The target is a bacterial DUF4304 domain-containing protein, or possibly one domain of it.

Target sequence: MERKEFKKIVNDCLLANGFSKKGKYYYKESPEVICCLGLQKSNYSNCYYVNVGIVIKEINKGLELPRDVDGDIRCRFYFKVEGKEVDCLDLDRINESSVIVSSLEANISEIINPSLELEGLKELLKKKPVLLYQTTINAKQYLGIDE

Starting binder: MKLTEELRREIVRQMVGYFKEAVQEFEEFVKEVKSGSGSEESEERAKEMKESFESTLKFLVEMMQQFYEALLKEKKKQ

All structures and binding changes described here are computed predictions, not laboratory observations.

Binder E25, in the first helix, only grazes target V69. Is E25K predicted to be a downgrade from the starting design? No, it is essentially a lateral move and is not kept. Lysine grazes the same valine, and reversing a charge so loosely engaged seems to matter little.

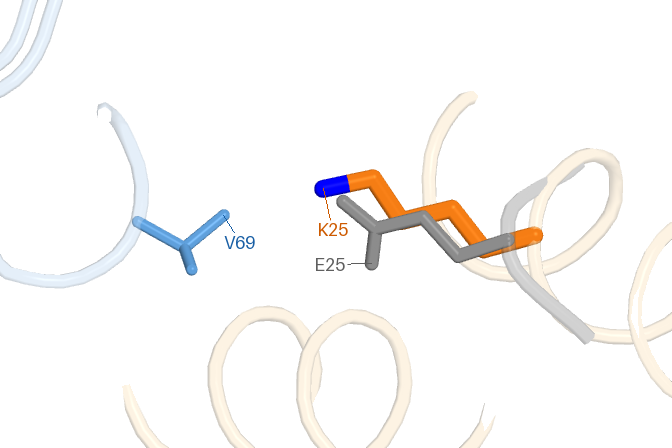
E25K near target V69, with the old side chain in gray, the new one in orange and the target's residues in blue. Only one of the repeated predictions is pictured each time, with dashes for its possible hydrogen bonds; a bond that most other predictions lack is treated as absent in the text.

Binder E48, in the second helix, lies loosely beside target K24, Y25 and R67. Is E48Y a neutral change for predicted binding? Yes, so glutamate stays. Tyrosine hydrogen-bonds to target Y25 and rests against R67, but these added contacts bring no clear benefit.

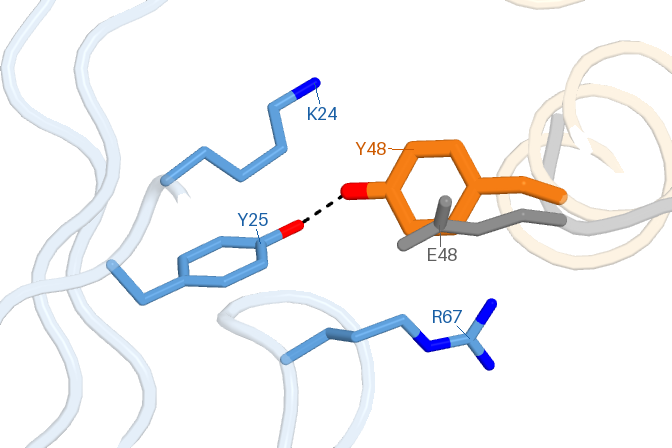
E48Y with target K24, Y25 and R67.

Binder Q66, in the second helix, touches target I137 and hydrogen-bonds to K140 and the T135 backbone. Does Q66L leave the modelled affinity intact? No, it drops. Leucine leans on target Y133 instead, which probably cannot make up for the amide's lost hydrogen bonds.

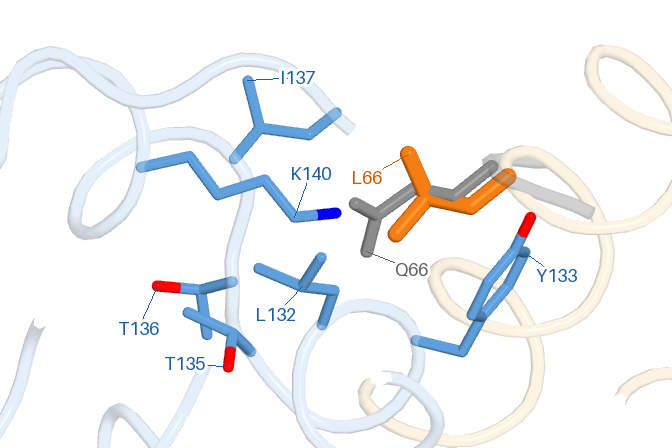
Q66L with target Y133, T135, I137, K140 and their neighbours.

Binder L7, in the first helix, rests on target P129 and V130. Should L7A count as a predicted downgrade? Yes, and leucine stays. Alanine hardly reaches V130, suggesting that this hydrophobic patch needs a longer side chain to cover it.

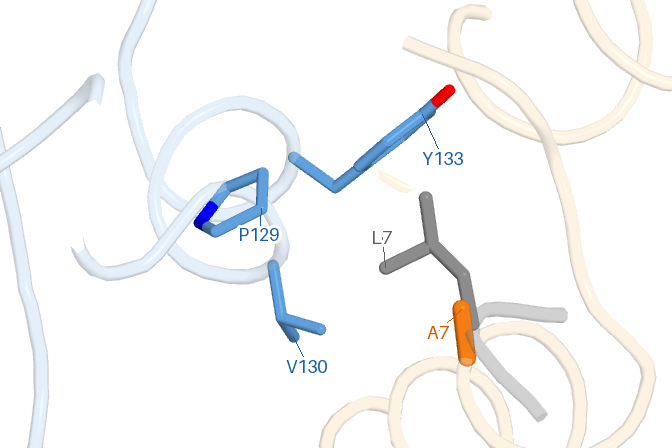
L7A with target P129, V130 and Y133.

Binder E27 hydrogen-bonds to target N43 and Y44, while binder F59 lies against target R74, Q134 and T136. Is E27I together with F59Y neutral in the prediction? No, the pair is detrimental. Isoleucine loses both hydrogen bonds, whereas tyrosine keeps the ring's contacts and adds a bond to the target Q134 backbone. The lost polar contacts are a plausible cause, but neither replacement is tested alone.

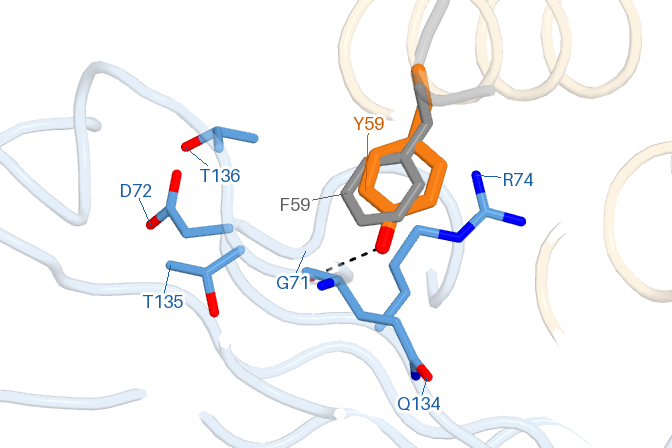
F59Y with target residues including R74, Q134 and T136.

Does E48W, at the binder position loosely facing target K24, Y25 and R67, preserve the computed affinity? Yes, it is about the same, and the design is set aside. Tryptophan lies against target R67 as tyrosine does, so an aromatic ring here appears tolerated but unrewarded.

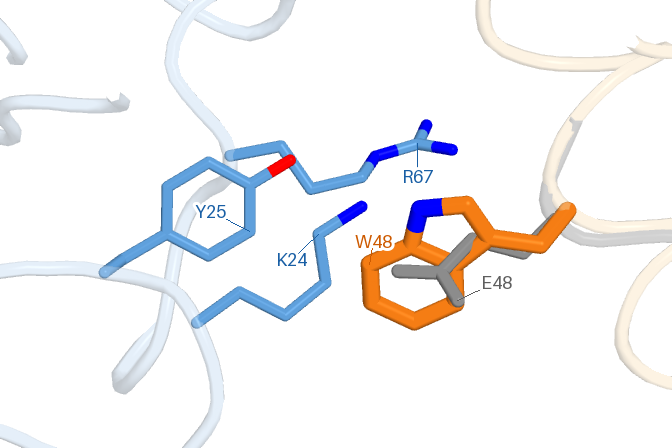
E48W with target K24, Y25 and R67.

Binder Y18, in the first helix, sits against target R74 and Q134 and hydrogen-bonds to the R74 backbone. Is Y18F expected to be a downgrade? No, it is an upgrade and becomes the best design so far. Phenylalanine keeps both packing contacts without the hydrogen bond. The hydroxyl may cost more to strip of water than its bond repays.

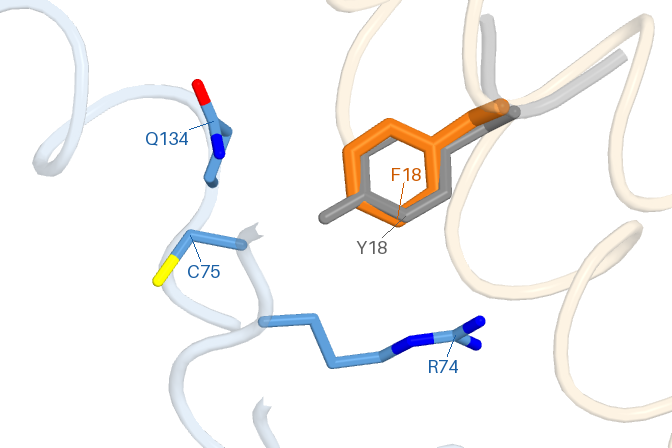
Y18F with target R74, C75 and Q134.

Binder E28 just brushes target N43, and binder F59 meets target R74, Q134 and T136. Is adding E28H and F59K to the Y18F design neutral for predicted binding? No, it is detrimental, and both are discarded. Histidine hydrogen-bonds to target N43, while lysine touches Q134 and bonds to its backbone but gives up R74 and T136. Trading a ring for a positive charge near an arginine may be the problem, though the two effects cannot be separated.

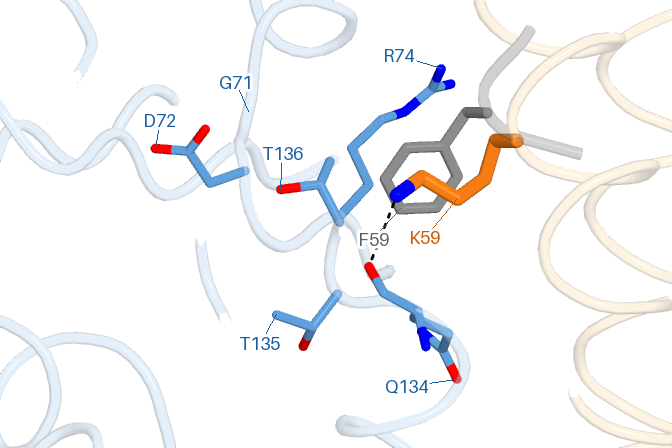
F59K with target residues including R74, Q134 and T136.

Binder R13, in the first helix, has no lasting contact with the target. Does R13M leave the predicted affinity intact? Yes, with no clear gain, so arginine remains. Methionine only skims target Y78, probably too lightly to matter.

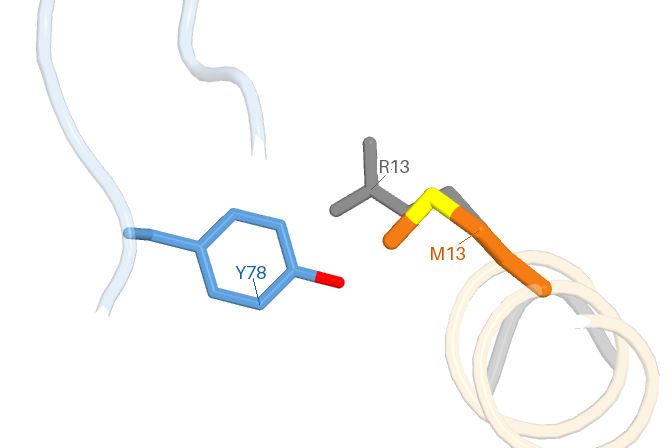
R13M near target Y78.

Binder F18 lies against target R74 and Q134, and binder E62 touches target T136 and I137, bonding to the latter's backbone in the starting model. Is F18W with E62I a predicted step down from the best design so far? Yes, and the binder shifts on the target. Tryptophan only brushes target R76, D87 and Q134, while isoleucine settles against R74 and Q134 through T136. The larger ring may not fit, but the loss of glutamate could also be responsible.

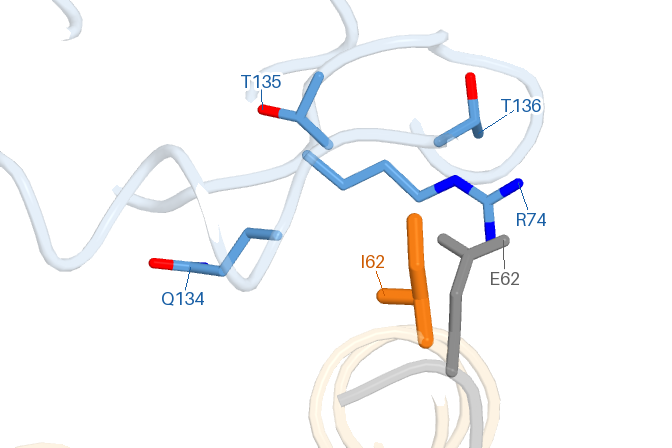
E62I with target R74, Q134, T135 and T136, the old binder laid onto the new pose.

Binder G17, in the first helix, makes no steady contact, and binder E51, in the second, forms a salt bridge with target R67. Are G17I and E51S together neutral for modelled binding? No, they are beneficial, and both join Y18F in the best design so far. Isoleucine reaches target R76. Serine hydrogen-bonds to target R67, which also gains a salt bridge from binder E48 and a hydrogen bond from binder S52. Filling the space beside glycine, steadying the helix or rearranging the bonds around the arginine could each help, so the credit belongs to the pair.

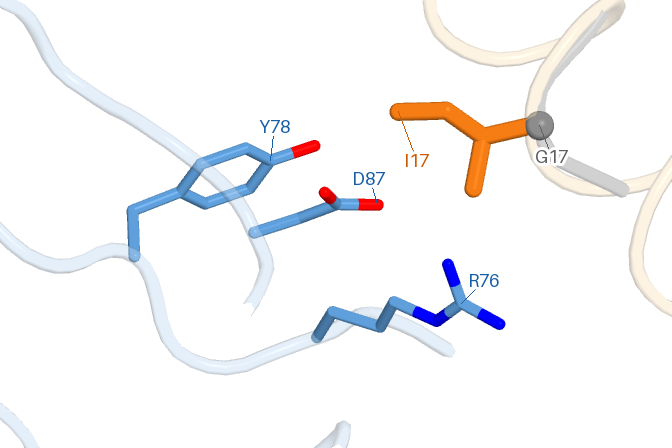
G17I with target R76, Y78 and D87.

Binder K73, late in the second helix, now has only a marginal contact with target E147. Does K73R preserve the expected affinity? Yes, it is about level, and lysine stays. Arginine forms a salt bridge with E147, but an ion pair at the target's probably mobile end may be worth little.

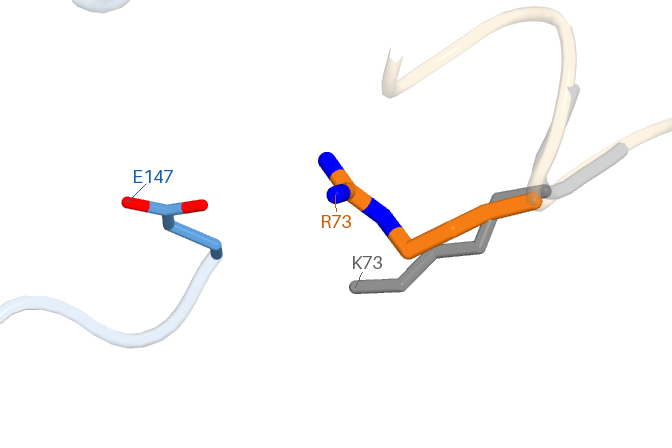
K73R with target E147.

Binder I11 rests on target Y133, while binder Q24 touches target S42 and N43 and hydrogen-bonds to the backbone of K41 and N43. Is I11Y with Q24M a downgrade in the prediction? Yes, and neither is kept. Tyrosine still meets target Y133, and methionine trades the hydrogen bonds for packing that extends to target Y44 and Y49. This design alone cannot show which replacement is costly.

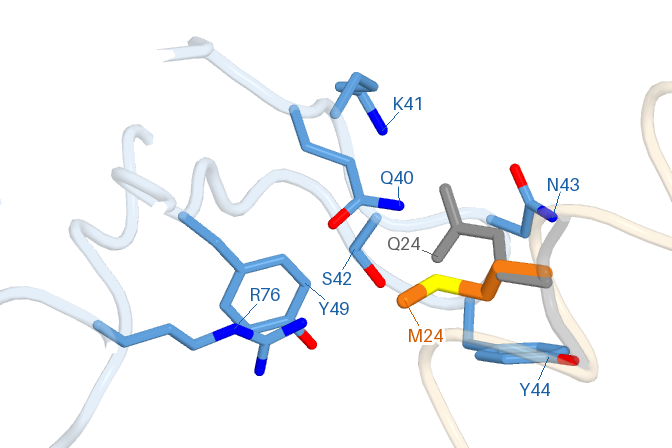
Q24M with target Q40 through Y44, Y49 and R76.

Binder E21 forms a salt bridge with target R74 but sits near the similarly charged D68, and binder K73 grazes target E147. Is E21Q with K73R neutral for computed binding? Yes, and the best design so far stands. Glutamine makes only faint contacts, and arginine this time holds none steadily. Removing the charge at binder position 21 may give up an attraction and a repulsion that roughly cancel.

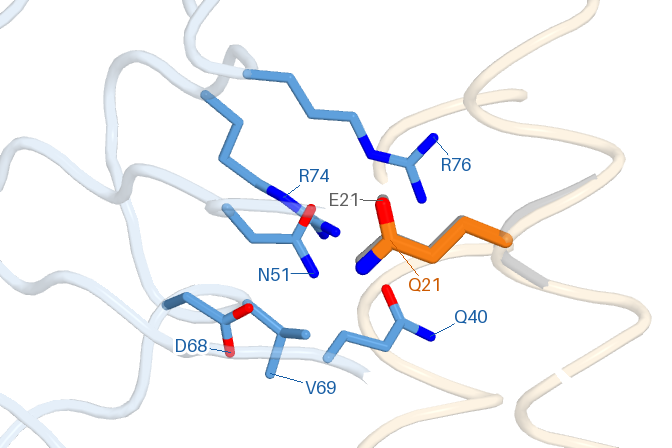
E21Q with target Q40, N51, D68, V69, R74 and R76.

Does Q24M alone, replacing the binder glutamine that bonds to the backbone of target K41 and N43, leave the predicted affinity intact? Yes, though without a gain to carry forward. Methionine again lies against target S42, N43, Y44 and Y49, apparently compensating for the lost bonds. That points to I11Y as the likely cost in the earlier pair, perhaps because of its bulk.

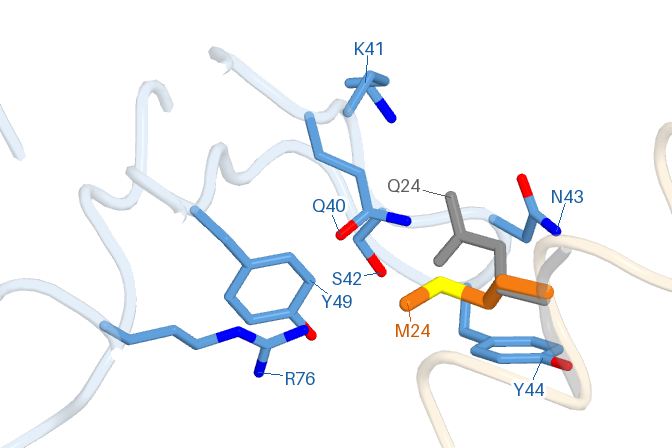
Q24M on its own, with target Q40 through Y44, Y49 and R76.

Should Q24E, at that same binder position beside target K41, S42 and N43, be considered a predicted downgrade? No, it is a sideways move, and glutamine stays. Glutamate hydrogen-bonds to target N43 and touches Y44. This loop seems to accept several long, flexible side chains.

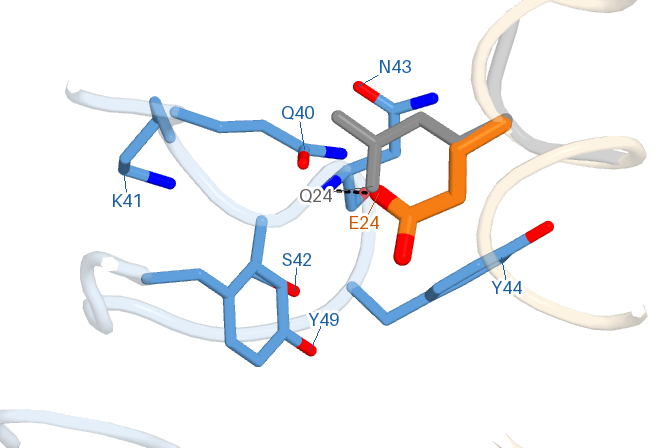
Q24E with target Q40 through Y44 and Y49.

Binder F67, in the second helix, makes only slight contact with target Y133. Is F67R neutral for predicted binding? No, it is severely detrimental, and the binder can no longer be placed reliably on the target. So slight a contact does not explain the loss. The phenylalanine may instead support the binder's own helix packing, which a charged side chain could disrupt.

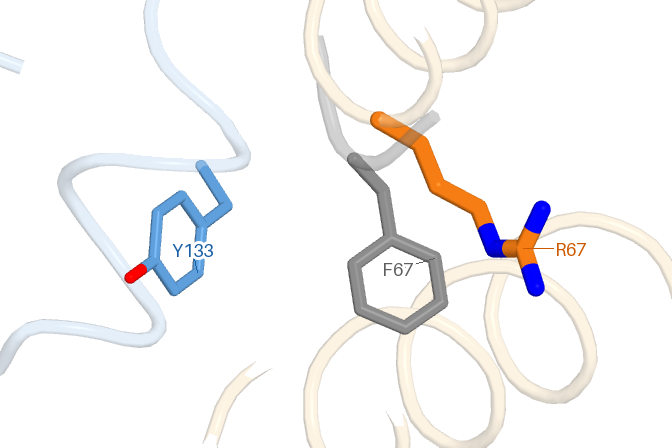
F67R near target Y133.

The best design overall carries G17I, Y18F and E51S, and is predicted to bind better than the start, with a confidently modelled interface.

Final binder: MKLTEELRREIVRQMVIFFKEAVQEFEEFVKEVKSGSGSEESEERAKEMKSSFESTLKFLVEMMQQFYEALLKEKKKQ

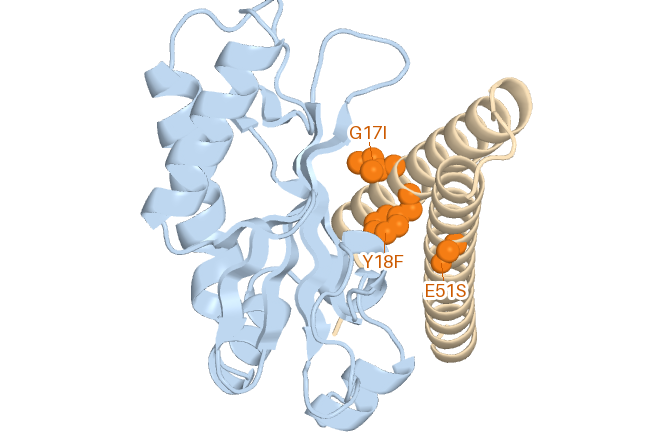
The final complex, with the target in pale blue, the binder in pale orange and the side chains that differ from the start as orange spheres.

What does this target want from a binder? The predictions favor hydrophobic cover along the target surface from P129 to T136 and the adjoining R74. On the binder, that means leucine rather than alanine at 7, phenylalanine rather than tyrosine at 18 and, on less direct evidence, isoleucine at 11 and phenylalanine at 59. They also favor glutamine at binder position 66 to bond with target T135 and K140, and isoleucine at 17 against target R76 combined with serine at 51 beside R67.

Binder positions 13, 21, 24, 25, 48 and 73 tolerate the replacements tried, but extra contacts there bring no predicted gain. Tryptophan at 18 and isoleucine at 27 or 62 call for caution, although each is seen only in a pair. Above all, the predictions favor keeping binder F67 and avoiding arginine in its place, however little it touches the target.